# A nanobody interface on 7,8-dihydroneopterin aldolase

The nanobody studied here covers a patch of 7,8-dihydroneopterin aldolase from Actinomycetota that is formed by a short stretch of strand, parts of two helices and the adjoining loops. Every structure and outcome reflects how a predictive model sees this interface, and none comes from experiment.

Target sequence: MDRIEIRGLRAFGRHGVLESEKAKGQTFVIDLALELDLSRPASTDLLADTVDYGRLAERVAGVVTGTHYDLIEALASRLAELALEEPAVRAVTVRVGKPEAPMDVQVDDVAVVLRRHREPVQ

Starting nanobody: EVKLVESGGGLVQPGGSLRLSCAASGSTSRIGIMGWYRQTPGKQRDLVADITRDGGTFYGDSVKGRFTISRDNTKNTVYLQMNSLKPEDTAVYYCYGLIATGREYWGQGTQVTVSS

Here is the predicted structure of the unmutated complex.
């Protein structure tokens, strides 16, 4: 399936179970892979036939900063719902990374990756 | 871009109440977190309270149970209800807004004085 990718979107947020995470916040790193048919916009060269990924990226960043969740699974699910509001998107894969996660061991980051499909309309 | 304007400060007796308001204008849809810091002479600004667009709140320890933050997203306004005021609450209160890049916007401050 053709796709549009937004990679490395950095946005500040206050997600996490720890009180320090809620008070201090941290930067989250978001990747999106949008599955859609690109044959039409590739032939028409019309913005109306594709996803405005610039605007989508801004909306994603706004959700990260403007919401609060204990689990990044919940944040990722909310971001997938946002991406699927775009009518052309058939499925989305969302990665939410916490490169600054407070942990007792050293890791490069912790991330959740989930994929959601557009529900068929009955 | 974003402009924040505070109101509601003033002089009040110990045990009294005040309500601060902060109205945001400009690119307000980008403001994910709004709230209040306060500063007393000779000290750094301390977080009083803030609130995410979806209603998640955080309060500083010294104001828990006495102060309530709320946000009206249709008016792009944040409110701080301050009850049971103490002389220690005397400070300049600054409205604060934060967007996803981490960029901070600040109001000019409003004086709150708690004195008998």

Residues are numbered sequentially along each chain, without an antibody scheme. In the starting complex, binder CDR3 lies against target F12 and A61, while I33 of CDR1 touches target R14 and T65. CDR2 forms a salt bridge from D50 to target R14, follows target G66, T67 and H68, and reaches target E19 and A23 through F58. Each design makes one substitution in the reference, the best design so far.

## The strand contact and the CDR2 loop

L98I, in CDR3, is predicted to improve binding. Both side chains rest against target F12, and a hydrogen bond from binder D54 to target H68 disappears, so the contacts do not account for the gain. Isoleucine branches closer to the backbone and may fit slightly differently beside the ring. This design becomes the reference.

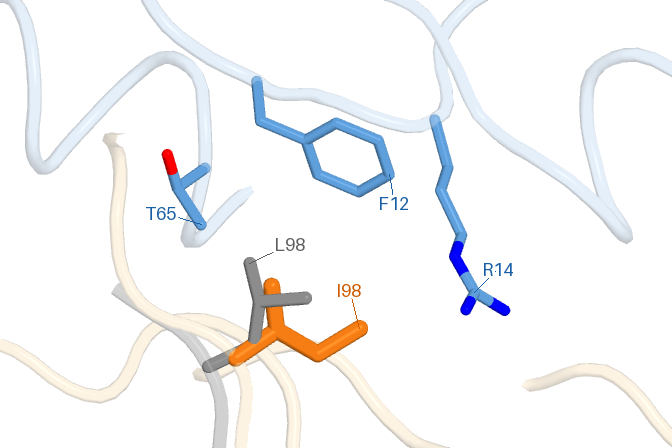
L98I near target F12, R14 and T65, with the old side chain in gray, the new one in orange and target residues in blue. Here and below, any dashes link polar atoms that lie close in one sampled model; the text follows the consensus of the predictions, so the two can differ.

With R53N in CDR2, the modelled interaction gets weaker. Asparagine keeps both the backbone hydrogen bond and the packing that arginine has with target G66. The cost may lie in losing arginine's reach or charge, although these contacts cannot say. R53 stays.

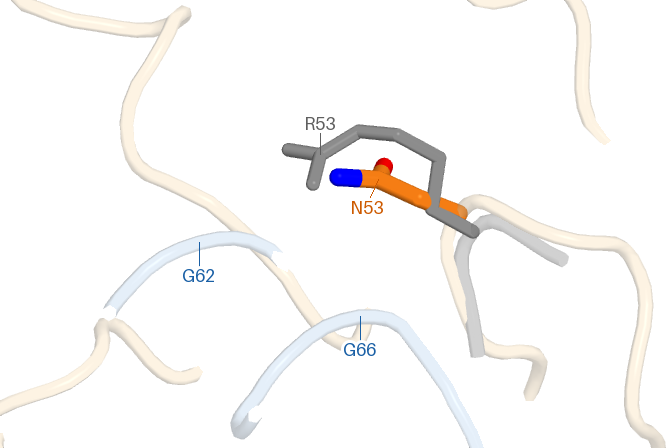
R53N beside target G62 and G66.

The CDR1 substitution I33V is predicted to destabilize the complex. In the reference, isoleucine lies against target F12, R14 and T65, whereas valine only grazes the latter two. Removing one carbon apparently leaves the side chain too short to span the site, and I33 is kept.

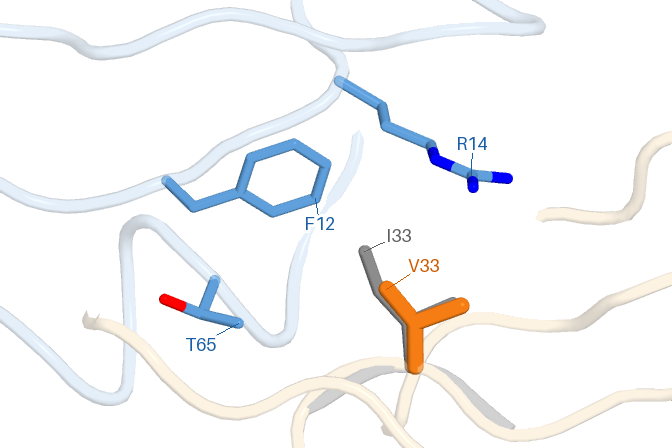
I33V among target F12, R14 and T65.

G56F, in CDR2, is predicted to strengthen binding. Glycine makes no lasting contact in the reference, while phenylalanine settles against target K22 and H68. A lysine's hydrocarbon stem and a histidine's ring are both suitable partners for an aromatic group, which probably explains the gain. F56 is carried forward.

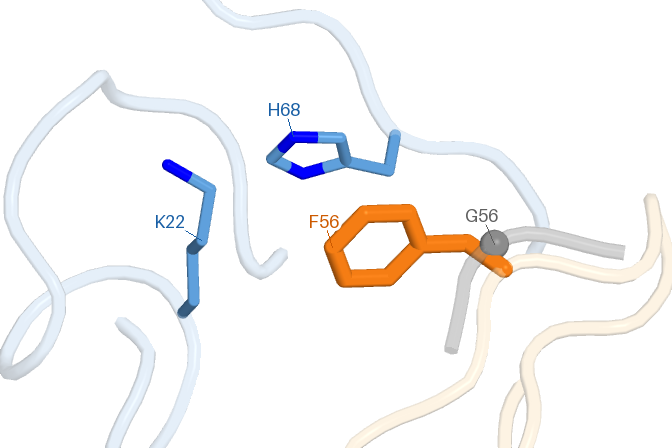
G56F beside target K22 and H68.

## The CDR3 edge at target F12

G102D is predicted to be damaging. Where glycine merely brushes target F12, aspartate presses against it and hydrogen-bonds to its backbone, but binder T52 loses contact with target T67. Placing a charge near the ring, or disturbing CDR2, may cost more than the new bond returns. The substitution is discarded.

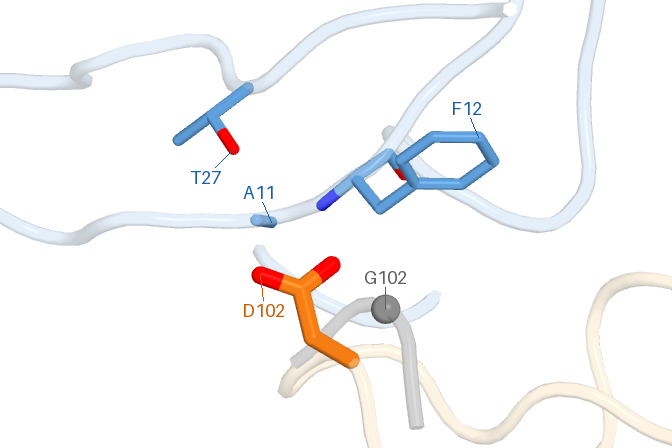
G102D near target A11, F12 and T27.

Proline at the same position, G102P, is predicted to impair binding. It too makes fuller contact with target F12 than glycine does. Its ring restricts the backbone, however, and may strain the loop, so the reference retains G102.

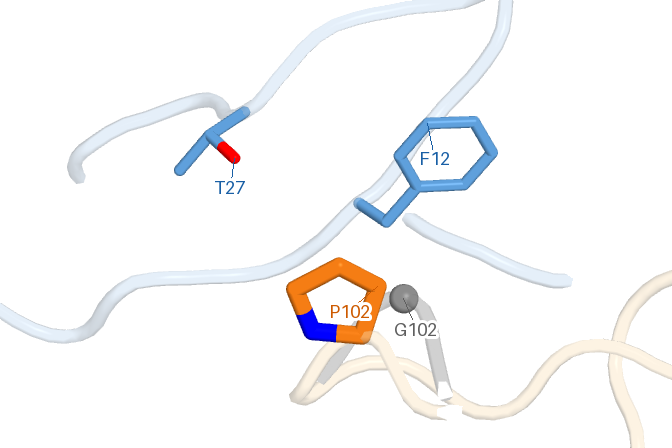
G102P near target F12 and T27.

## CDR2 along the target helices and loops

The modelled interaction gets weaker with F56D. Aspartate still touches target H68 but gives up phenylalanine's contact with target K22, and forms no salt bridge to that lysine. Surface coverage seems to matter more here than opposite charge. F56 remains.

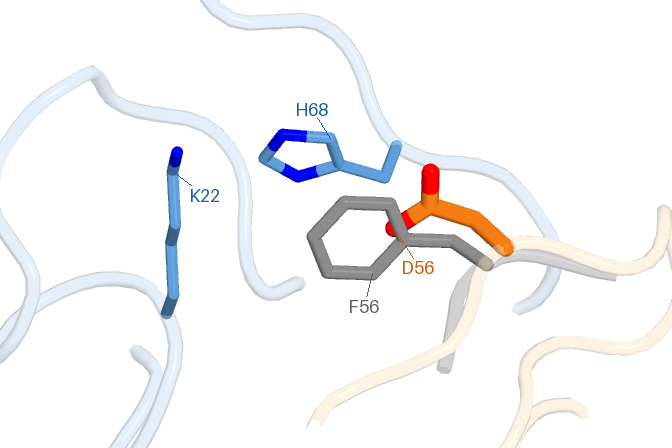
F56D beside target K22 and H68.

F56W is predicted to stabilize the complex. Tryptophan preserves the contacts with target K22 and H68, extends to target R14 and adds a hydrogen bond to H68. Its broader ring system and NH donor plausibly suit a site bordered by basic side chains and a histidine. The design with I98 and W56 is the new reference.

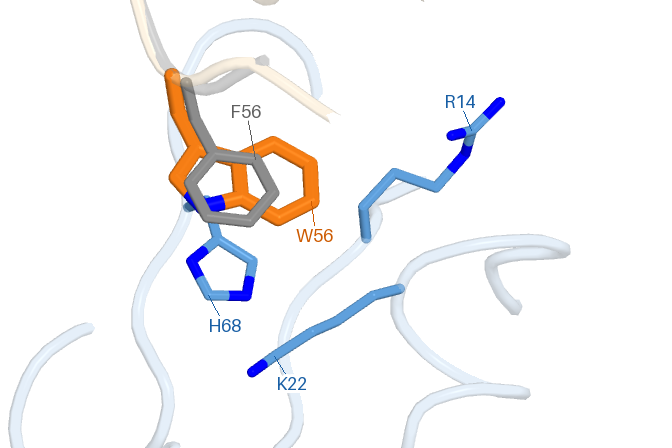
F56W among target R14, K22 and H68.

D54E is predicted to be tolerated, with no clear gain. Glutamate maintains the backbone hydrogen bond to target G66 and the contact with target T67, and its extra length allows a salt bridge to target R78. Binder W56 meanwhile loses its hydrogen bond to target H68, so the two effects may cancel. D54 is retained.

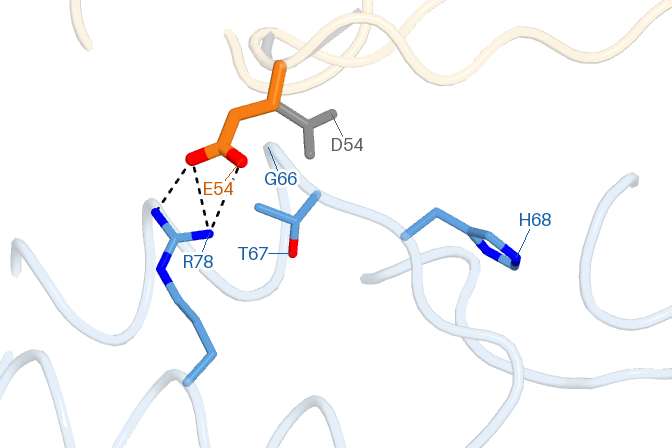
D54E near target G66, T67, H68 and R78.

T52H is predicted to weaken binding. Threonine sits against target G66 and T67; histidine touches G66 and target R14 and hydrogen-bonds to the T67 backbone. Binder D54 also gains a bond to the backbone of target H68, but W56 loses contact with R14. The larger side chain may crowd the tryptophan, and T52 stays.

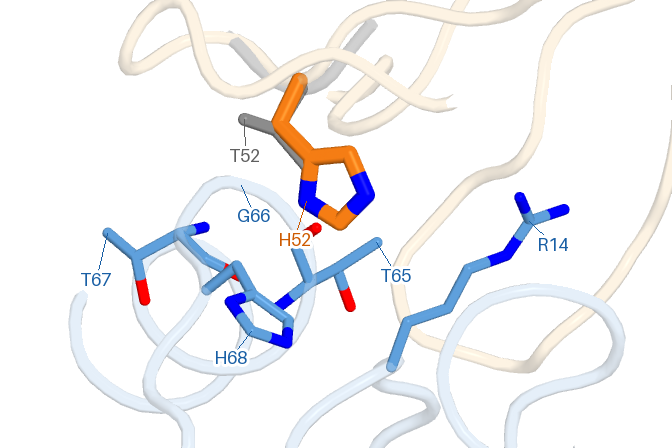
T52H among target R14, T65, G66, T67 and H68.

F58Y leaves predicted binding about the same. Either ring lies on target K22 and A23, and the tyrosine hydroxyl adds a hydrogen bond to target E19. Such a bond may do little more than replace bonds to water. The reference keeps F58.

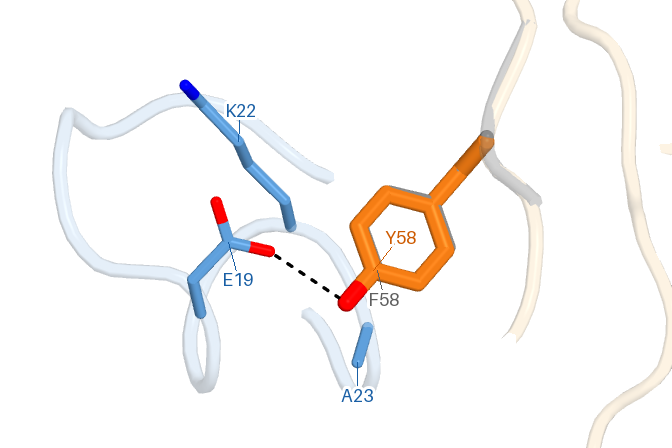
F58Y against target E19, K22 and A23.

## CDR1 and CDR3 between the target strand and helix

I33T is predicted to impair binding. Threonine hydrogen-bonds to the backbone of target T65, and binder A100 gains contact with T65, but isoleucine's packing against target F12, R14 and T65 is lost. As with valine, a short side chain appears unable to fill the space, so the substitution is dropped.

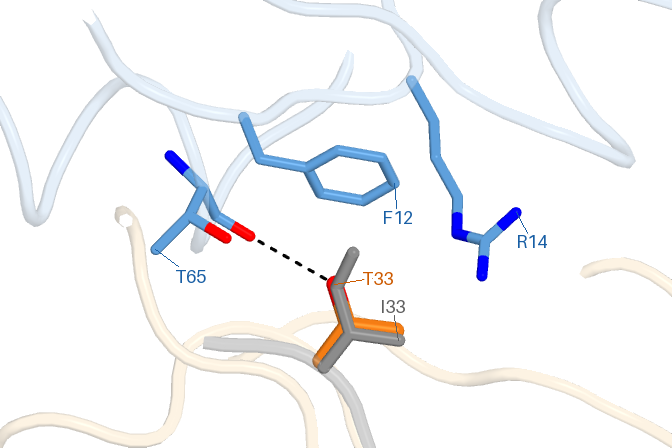
I33T among target F12, R14 and T65.

At the neighboring CDR1 position, G32S is predicted to destabilize the complex. Glycine only skims target T65 and G66, whereas serine sits against T65. Binder I33 then loses target R14, and binder R53 loses both its packing on target G66 and a hydrogen bond that the reference makes to the backbone of target G62. Even a small side chain seems to displace its neighbors, and G32 is kept.

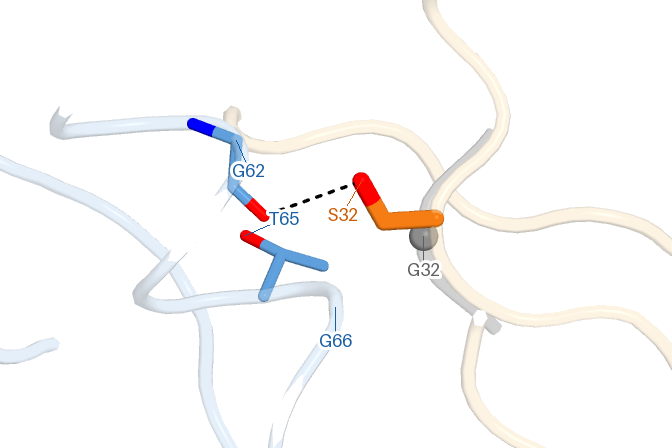
G32S beside target G62, T65 and G66.

G102A, in CDR3, is predicted to be neutral. The methyl group turns a glancing contact with target F12 into a firmer one, while binder R53 loses its bond to target G62. Set beside aspartate and proline, this suggests room for a small, uncharged residue that leaves the backbone fairly free. Alanine is not adopted.

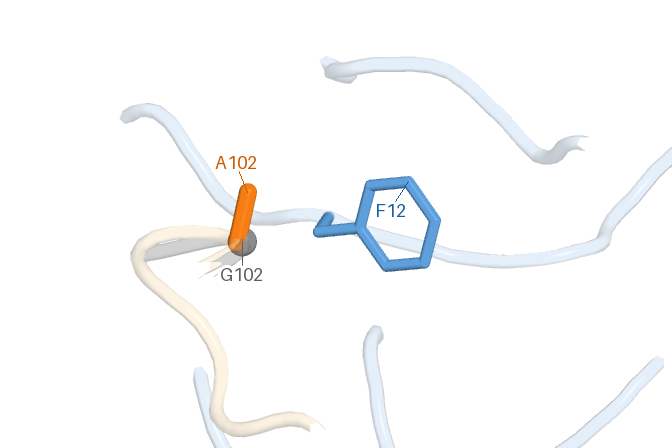
G102A beside target F12.

The modelled interaction is little changed by I33Q. Glutamine reaches target F12, R14 and T65 as isoleucine does, and adds hydrogen bonds to R14 and the T65 backbone. Binder L47 also comes against target A23, and binder D50 against R14. Given the valine and threonine results, reach appears more important than strict hydrophobicity, with the new bonds perhaps just repaying the cost of burying an amide. I33 remains.

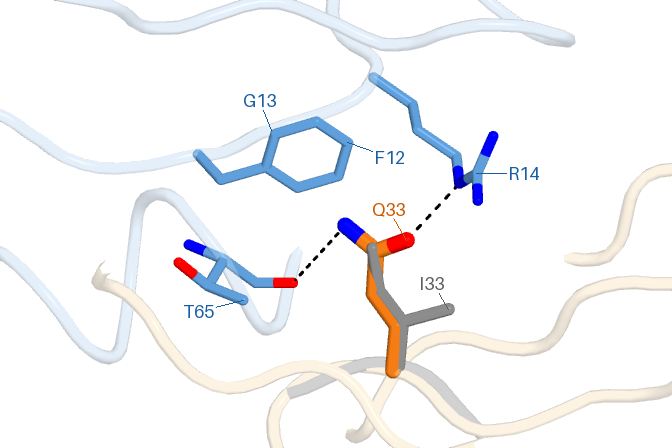
I33Q among target F12, G13, R14 and T65.

I98W is predicted to weaken binding severely. Tryptophan contacts target F12 just as isoleucine does, and binder R53 loses its bond to target G62. That bond also disappears with the neutral G102A, so it hardly explains a fall of this size. The rigid double ring may simply be too bulky here, and it is rejected.

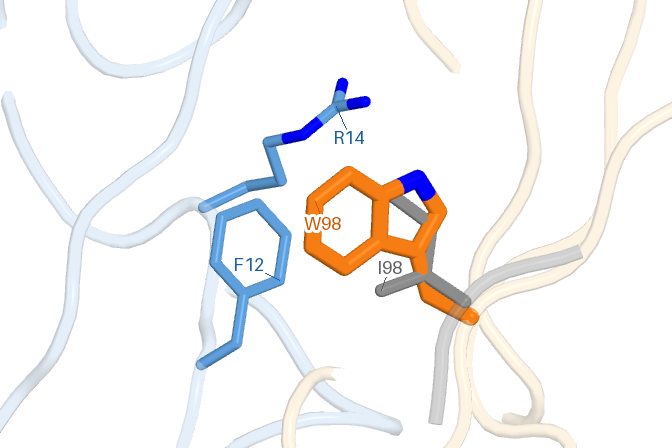
I98W near target F12 and R14.

A100S, also in CDR3, is predicted to be tolerated without benefit. Serine retains alanine's backbone hydrogen bond to target F12 and its contact with target A61, while the bond from binder R53 to target G62 is absent. The hydroxyl gains no partner on the target, and A100 stays.

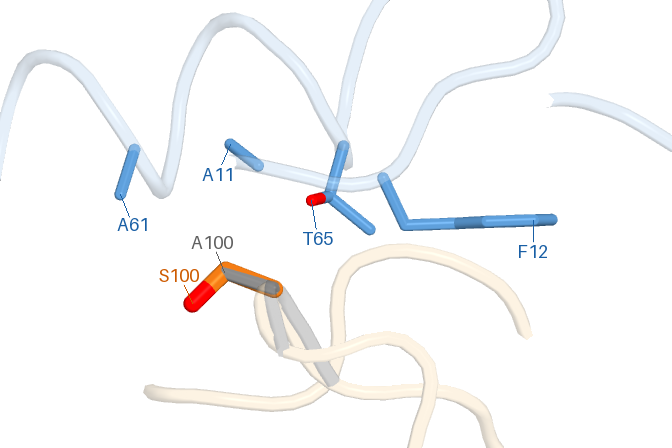
A100S near target A11, F12, A61 and T65.

With I98K, predicted binding is essentially unchanged. Lysine rests on target F12 in place of isoleucine, and binder R53 again loses its bond to target G62. A slender, flexible chain can presumably supply hydrocarbon contact while holding its charge away, without the bulk of tryptophan. I98 is retained.

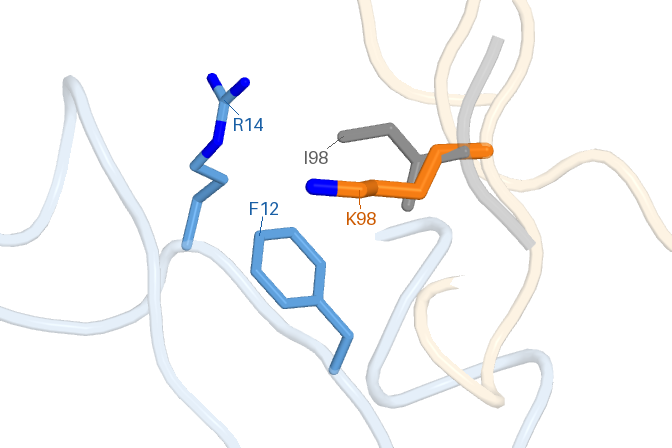
I98K near target F12 and R14.

A100P is predicted to make no appreciable difference. Proline keeps the contact with target A61 and adds one with target T65, while binder R53 loses its bond to target G62. The backbone hydrogen bond to target F12 survives, which implies that it uses the binder's carbonyl, since proline has no backbone NH. The reference is unchanged.

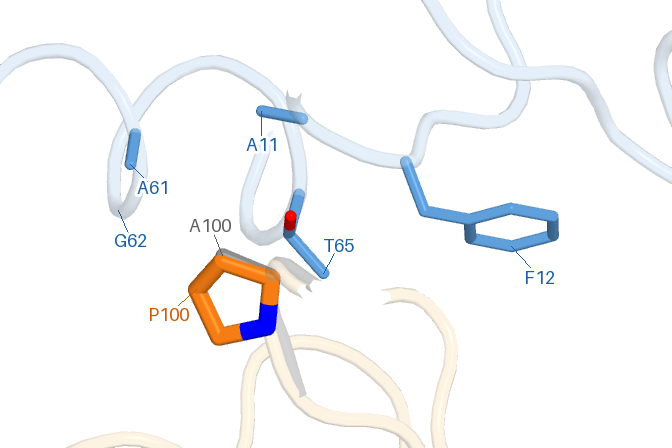
A100P near target A11, F12, A61, G62 and T65.

## What the target asks of a binder

The best design overall carries L98I and G56W, the latter reached by way of phenylalanine. It is predicted to bind far more strongly than the starting nanobody, and its interface is modelled with confidence.

Final nanobody: EVKLVESGGGLVQPGGSLRLSCAASGSTSRIGIMGWYRQTPGKQRDLVADITRDGWTFYGDSVKGRFTISRDNTKNTVYLQMNSLKPEDTAVYYCYGIIATGREYWGQGTQVTVSS

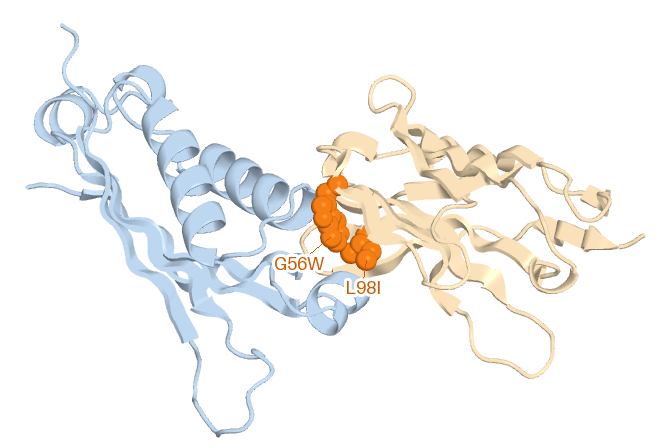
The whole final complex, with the target in pale blue, the binder in pale orange and the side chains that differ from the start as orange spheres.

The predictions favor a large aromatic residue at binder position 56, with tryptophan the best tried, covering target R14, K22 and H68. Against target F12 they favor isoleucine at 98, although lysine is tolerated. Position 33 needs enough reach to span target F12, R14 and T65, which isoleucine and glutamine both provide.

Around these positions, the modelled interface rests on the salt bridge from binder D50 to target R14, which was never varied, and on backbone hydrogen bonds from binder 53 and 54 to target G66 and from binder 100 to target F12. Arginine is preferred to asparagine at 53. Either acidic residue serves at 54, phenylalanine or tyrosine at 58, and alanine, serine or proline at 100.

The predictions disfavor short side chains at 33 and 56, and added bulk where space appears limited: serine at 32, histidine at 52 and especially tryptophan at 98. Position 102 is best left as glycine or alanine. An extra hydrogen bond or salt bridge is not sufficient for a predicted gain on this surface, particularly when it comes at the expense of existing packing.